A methionine flanked by charged and polar side chains sits on a helix of the target, a thermonuclease from Planctomycetota. This helix and the loops nearby form the site for a 72-residue minibinder. All structures and binding outcomes described here are computed predictions, with no affinity measurements behind them.

Target sequence: MRIGLLVLLFTVGCDPASPVKTHTDTTSGNAVEIAGELERAMDGDSFWFCAHSGERLEIRLEGIDCPEKGQPFAEEAKTWLEQVTSGRTIWLLPVGKDKYGRTLANVHNGEIWINGESVRRGLAWHYVSFNKDGRLARLQMDAQEAQTGIWSDRQPIPPWTYRKTHKRR

Starting binder sequence: SEEEENDRKIMEAAKTFREVRLFIRAGNTDKKKIADFYSRAVKATKNKDPEVRSLGKRILKNLQAYIEKLKQ

Folding the sequences together gives this model.
């Protein structure tokens, strides 16, 4: 039977003809989780997402900021994001949109809160200016104390500081 | 709200902890900064919120260990 091979070939991209508005848990009443798959990571904190409804979204992980390209751990953060989402359903809990139209979300893979685990592993900073989530603050403290990832560097440079000194005009 | 106030106090403690960790990693011995960190940590340990108190105790533990290390 060749049907199984065809199923494997189609799991990569969104079907733009699919109905939208169907979510895996639309009956909760409190929060709407959007189920889907990572299509492509741009970096450790942003990716294209293909919802099971067929909707395609550009996602920004809420409350965190990964190292910029050229900074230490930038590639590790992206690779880890790909590893924990590869071949898995992920769920978005949208919290808003940024000025570029990206969906700001908390994201999990059924086992791991990806936003928080990225911080705990020292692969992302808690972005305090735009997020006051005490869970992220505590996870960053844990990573700092353990000198994990970013915090293994004696003088880590925040991505927002790096962007100011490495801006392209 | 009470949740927003708790989050704000946690953010304040997290900022202090980050500053303390970077201060320690740099091997900085500025006594005025140590006293300021210590004062902020003690204040956090007296907060009405048990989560803020827990973070304050964490900051103090790090500072006290460093101060002892400086004495040999």
């Amino acid at each position: 039977m060749r049907i199984g091979l065809l199923v494997l070939l189609f799991t990569v991209g969104c079907d733009p003809a699919s109905p939208v508005k169907t979510h895996t848990d639309t009956t909760s009443g409190n929060a709407v989780e959007i189920a889907g798959e990572l299509e492509r990571a741009m970096d450790g904190d942003s990716f294209w997402f293909c919802a099971h409804s067929g909707e395609r979204l550009e996602i920004r992980l809420e409350g965190i900021d990964c190292p910029e390209k050229g900074q230490p751990f930038a590639e590790e953060a992206k690779t880890w994001l790909e590893q924990v989402t590869s071949g898995r359903t992920i769920w978005l809990l949208p919290v808003g949109k940024d000025k570029y139209g990206r969906t700001l979300a908390n994201v999990h893979n059924g086992e791991i809160w990806i936003n928080g685990e990225s911080v705990r592993r020292g692969l992302a900073w808690h972005y305090v200016s735009f997020n006051k989530d005490g869970r992220l603050a505590r996870l960053q403290m844990d990573a700092q104390e353990a000198q994990t990832g970013i915090w293994s560097d004696r003088q880590p440079i925040p991505p927002w500081t790096y962007r100011k000194t490495h801006k392209r005009r | 709200s009470e949740e927003e106030e708790n989050d704000r106090k946690i953010m304040e403690a997290a900022k202090t902890f980050r500053e303390v960790r970077l201060f320690i990693r740099a091997g900085n011995t500025d006594k005025k900064k140590i006293a300021d960190f210590y004062s902020r940590a003690v204040k956090a340990t007296k907060n009405k919120d048990p989560e803020v108190r827990s973070l304050g105790k964490r900051i103090l533990k790090n500072l006290q260990a460093y101060i002892e290390k400086l004495k040999q």

Initially, the methionine, target M141, is contacted by F17 from the binder's first helix and by L55 and R58 from its third. Each variant is built from, and compared with, the incumbent, meaning the best design so far.

R53->K, in helix 3, leaves predicted affinity essentially unchanged. Neither side chain makes a stable contact with the target, and both are positively charged. The starting design remains the incumbent.

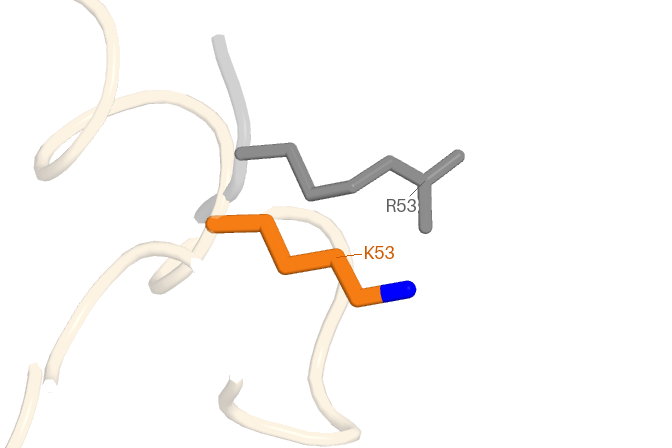
R53->K, with the old side chain gray and the new one orange; target residues, blue in other views, are too distant to appear. Dashes in these pictures mark polar contacts in a single prediction; only those that persist from model to model count as bonds in the text.

With R58->W, predicted affinity is much lower. The arginine lies against target M141 and forms salt bridges with D142 and E145. Tryptophan cannot pair with these carboxylates, which may be why the model finds no reliable placement for the variant.

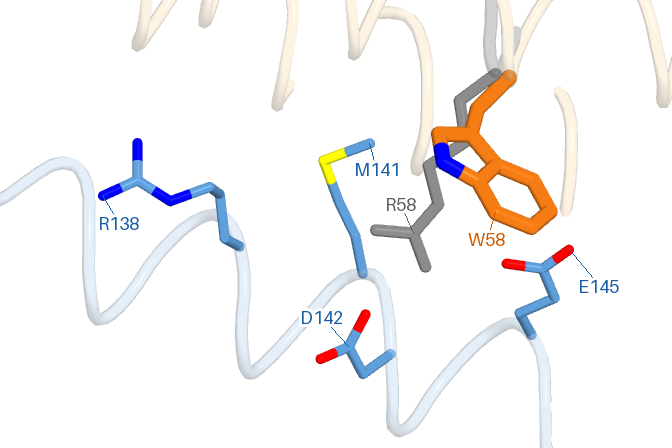
R58->W overlaid on the incumbent's pose, beside target R138, M141, D142 and E145.

I10->L/F17->L ranks far lower. In helix 1, I10 only grazes target G134, A137 and R138, whereas F17 rests against M141, Q144 and E145. The variant's position is uncertain. Losing the broad aromatic face is a plausible cause, although the two replacements are not tested separately.

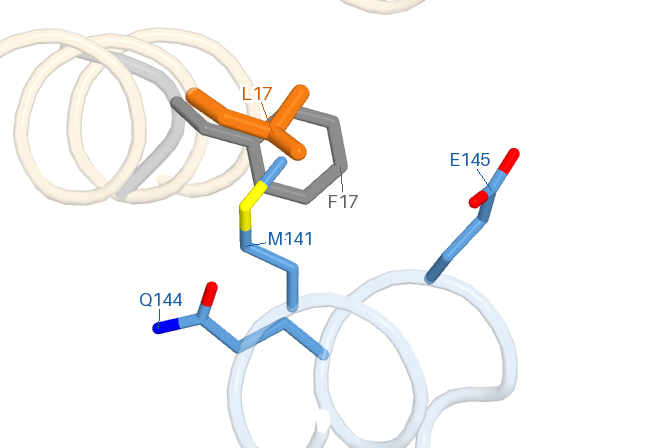
F17->L overlaid on the incumbent's pose, with target M141, Q144 and E145.

D7->G/R21->V/R58->F is much less likely to bind, by the model, and yields no dependable complex. In the incumbent, D7 touches target K132, and R21 brushes Q144, E145 and Q147. Phenylalanine forfeits the salt bridges of binder R58, while glycine and valine may also destabilize helix 1.

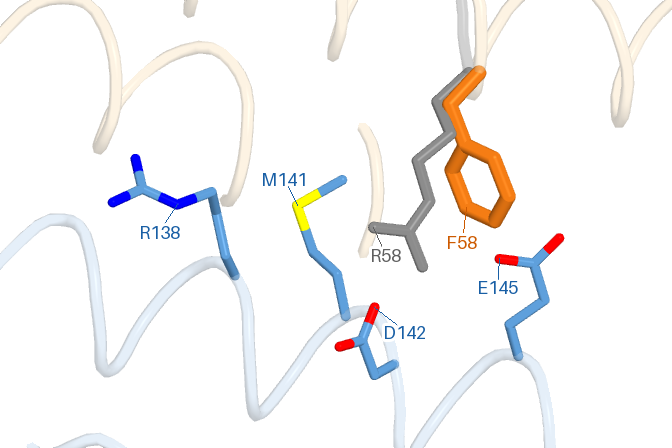
R58->F superimposed on the incumbent's pose, near target R138, M141, D142 and E145.

For A14->L/F17->K, predicted affinity decreases sharply, and the binder cannot be placed with confidence. Binder A14 lies just within reach of target A137 and M141, so leucine may crowd that helix. Lysine, meanwhile, puts a flexible, charged chain where a ring covered M141. Either change could be responsible.

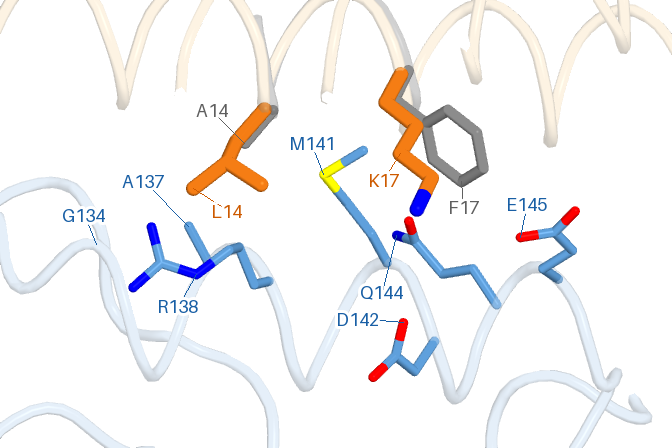
A14->L/F17->K overlaid on the incumbent's pose, with target residues including A137, M141, Q144 and E145.

R58->I ranks far below the incumbent, with no well-defined docking. Isoleucine is hydrophobic enough to suit target M141 but offers no charge to D142 and E145. Together with the tryptophan result, this suggests that nonpolar contact alone is insufficient here.

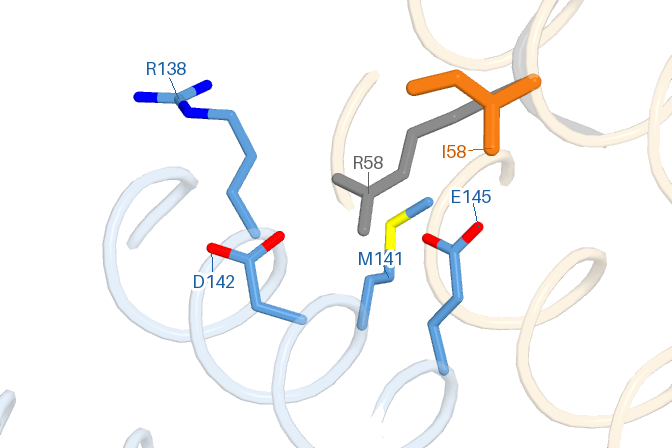
R58->I superimposed on the incumbent's pose, facing target R138, M141, D142 and E145.

Predicted affinity increases with R21->L. Where arginine only skimmed the target helix, leucine settles against Q144. Elsewhere, binder A14 gains contact with target M141, and binder R25 adds hydrogen bonds to the backbone of D153 and R154, although binder L22 loses P156. Closer packing and a better-seated R25 may account for the gain. This variant becomes the incumbent.

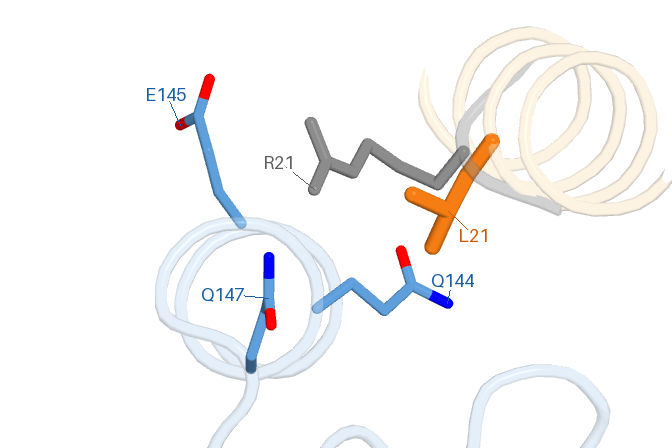
R21->L beside target Q144, E145 and Q147.

With M11->I, the modelled interface improves greatly. The methionine in helix 1 touched target H126, V128 and K132, and isoleucine keeps H126 and K132. Binder L22 gains Q155, while A14 loses M141. These contacts do not explain so large a gain, though a less flexible side chain may cost less to hold in place. The replacement is carried forward.

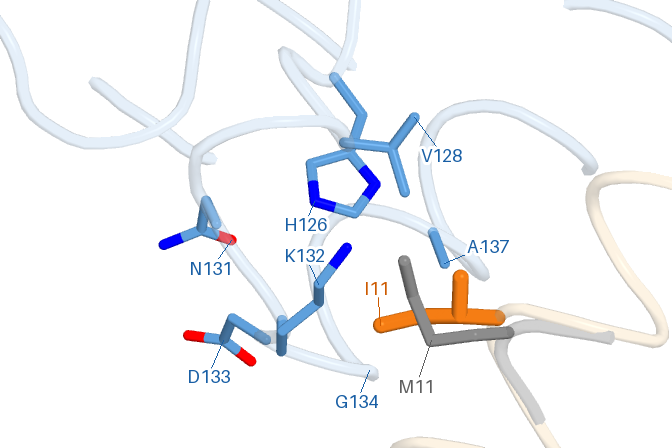
M11->I among target residues including H126, V128, K132 and A137.

I11->K/R18->Q has a much lower predicted affinity and no trustworthy bound arrangement. Binder I11 had leaned on target H126 and K132, and R18 on W125. A lysine next to target K132 could bring repulsion to a nonpolar contact, but its effect cannot be separated from that of the glutamine.

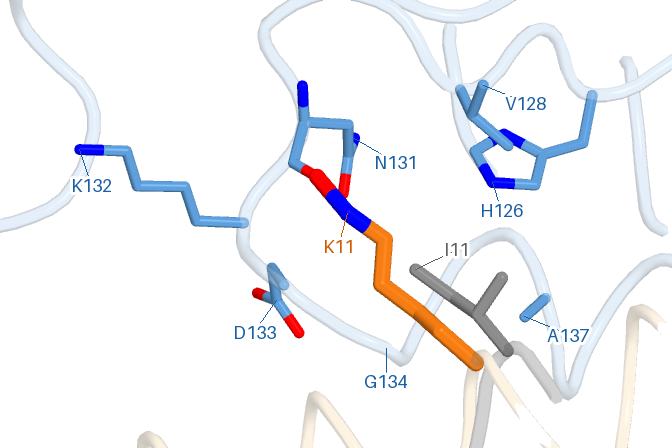
I11->K with nearby target residues, including H126, V128 and K132.

By the model, A14->S/R58->L/I59->R is far less likely to bind, and its orientation is unresolved. Serine adds polarity where alanine met target A137, and arginine adds charge where isoleucine lightly touched M141. Leucine removes the salt bridges to target D142 and E145, a likely liability given the single replacements of binder R58.

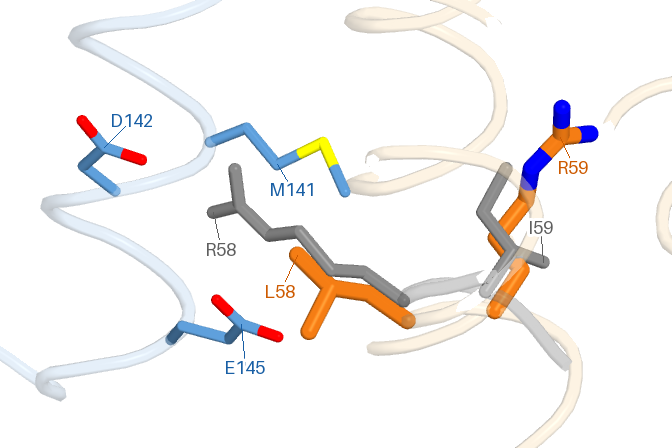
R58->L/I59->R overlaid on the incumbent's pose, with target M141, D142 and E145.

The modelled interface deteriorates markedly with A14->I/L55->I/N62->M. Binder position 14 goes from resting on target A137 to glancing contact with V128, A137 and Q140. Position 55 still meets M141, and 62 stays at the fringe of E145. The whole binder shifts: its L21 and R25 gain target E145 and Q147, but I10 loses G134 and I11 loses H126 and K132. Added bulk at 14 may lever that end of helix 1 away.

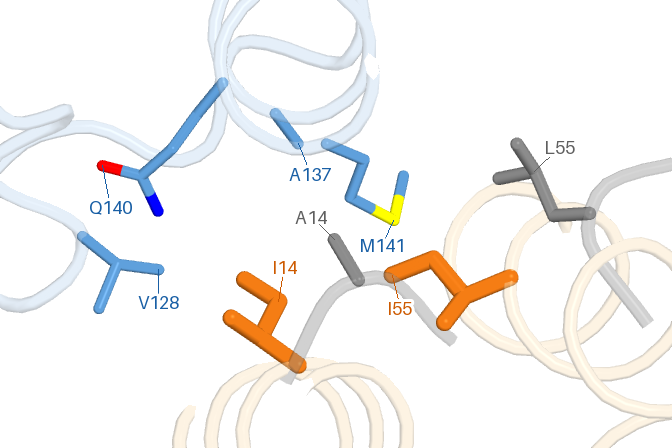
A14->I/L55->I with target V128, A137, Q140 and M141.

L55->E ranks much lower, and the model settles on no convincing complex. Leucine in helix 3 gave target M141 a hydrophobic partner. A carboxylate there would probably shed water without adequate compensation.

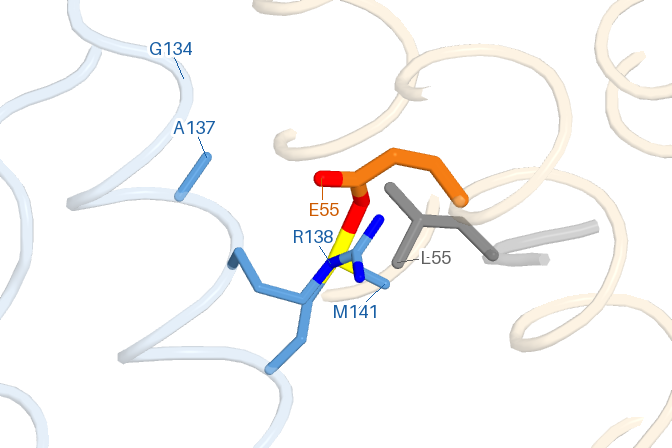
L55->E superimposed on the incumbent's pose, near target G134, A137, R138 and M141.

For R18->S/L22->K, predicted affinity is higher. Binder position 18 trades contact with target W125 for a hydrogen bond to Q144. Position 22 gives up its packing and backbone hydrogen bond with target Q155, now only brushing it, and binder R25 loses its bond to the R154 backbone. The serine's bond may outweigh these losses, though neither replacement is isolated. Both enter the incumbent.

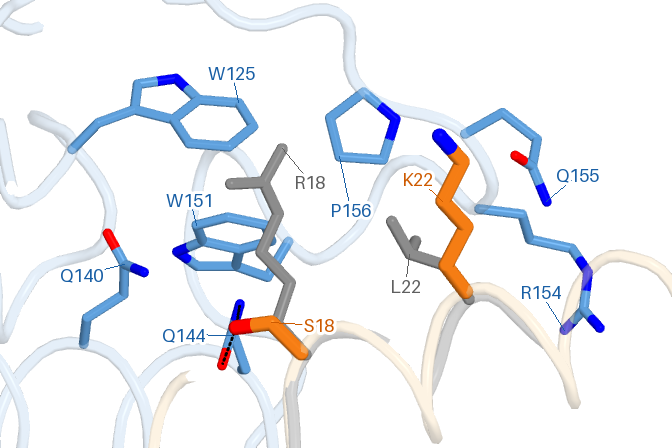
R18->S/L22->K with target residues including W125, Q144 and Q155.

R25->V/E51->D is less likely to bind, by the model. Aspartate in helix 3 preserves the packing and salt bridge with target R138. Valine, in helix 1, contacts target R154 and Q155 but cannot reproduce arginine's hydrogen bonds to the backbone of W151 and D153. Leaving that loop without a donor is the likelier cost, and the incumbent stands.

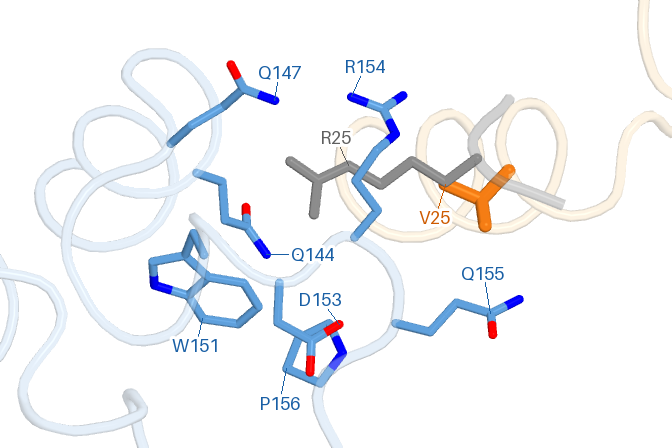
R25->V beside target residues including W151, D153, R154 and Q155.

L21->R/R25->A/L55->M ranks higher and is retained. The restored binder R21 lies against target Q144 and W151 and hydrogen-bonds to the backbone of W151, D153 and R154, taking over the former role of R25. Binder A25 fits against R154 and Q155, bonding to the latter through its own backbone. Binder M55 maintains contact with M141, and I11 gains A137. Arginine at 21 did little in the starting design, so a smaller neighbour at 25 may be what lets it reach the loop, although the individual contributions are unknown.

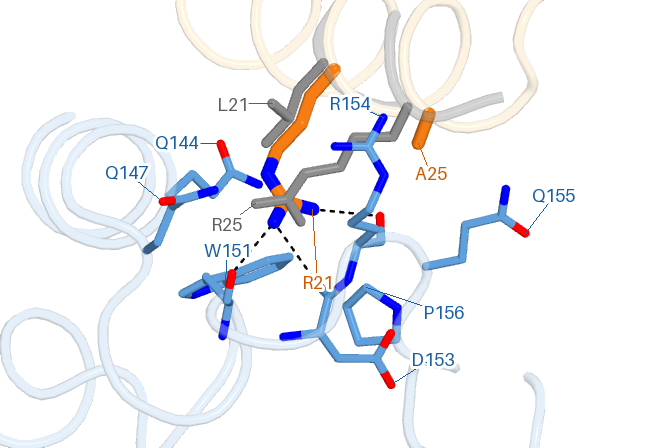
L21->R/R25->A with target residues including Q144, W151, D153, R154 and Q155.

This last variant is the best overall and ranks far above the start, from which it differs by M11->I/R18->S/L22->K/R25->A/L55->M. Its interface is predicted with confidence.

Final binder sequence: SEEEENDRKIIEAAKTFSEVRKFIAAGNTDKKKIADFYSRAVKATKNKDPEVRSMGKRILKNLQAYIEKLKQ

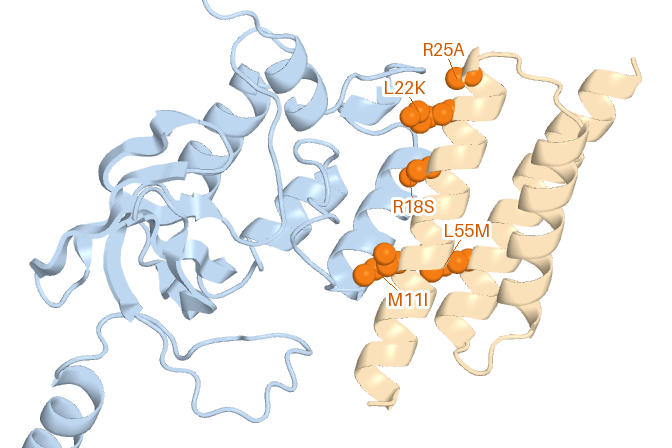
The final complex, with the target pale blue, the binder pale orange and side chains that differ from the start as orange spheres.

The predictions favor a binder that surrounds target M141 with nonpolar surface and pairs with the charges beside it. That means an aromatic ring at binder position 17, leucine or methionine at 55, and arginine at 58 to reach target D142 and E145, while an acidic residue at 51 meets target R138. Along helix 1, they favor isoleucine at 11 against target H126 and K132, alanine at 14 facing A137, and serine at 18 bonding to Q144, tested alongside lysine at 22. The target's backbone from W151 to R154 appears to need an arginine donor, supplied in the best design from binder position 21 with alanine at 25.

The clearest things to avoid are hydrophobic replacements at 58 and negative charge at 55. Combined replacements also argue, less directly, against bulk at 14, charge at 11, losing the ring at 17, and removing the loop's hydrogen-bond donor without providing another.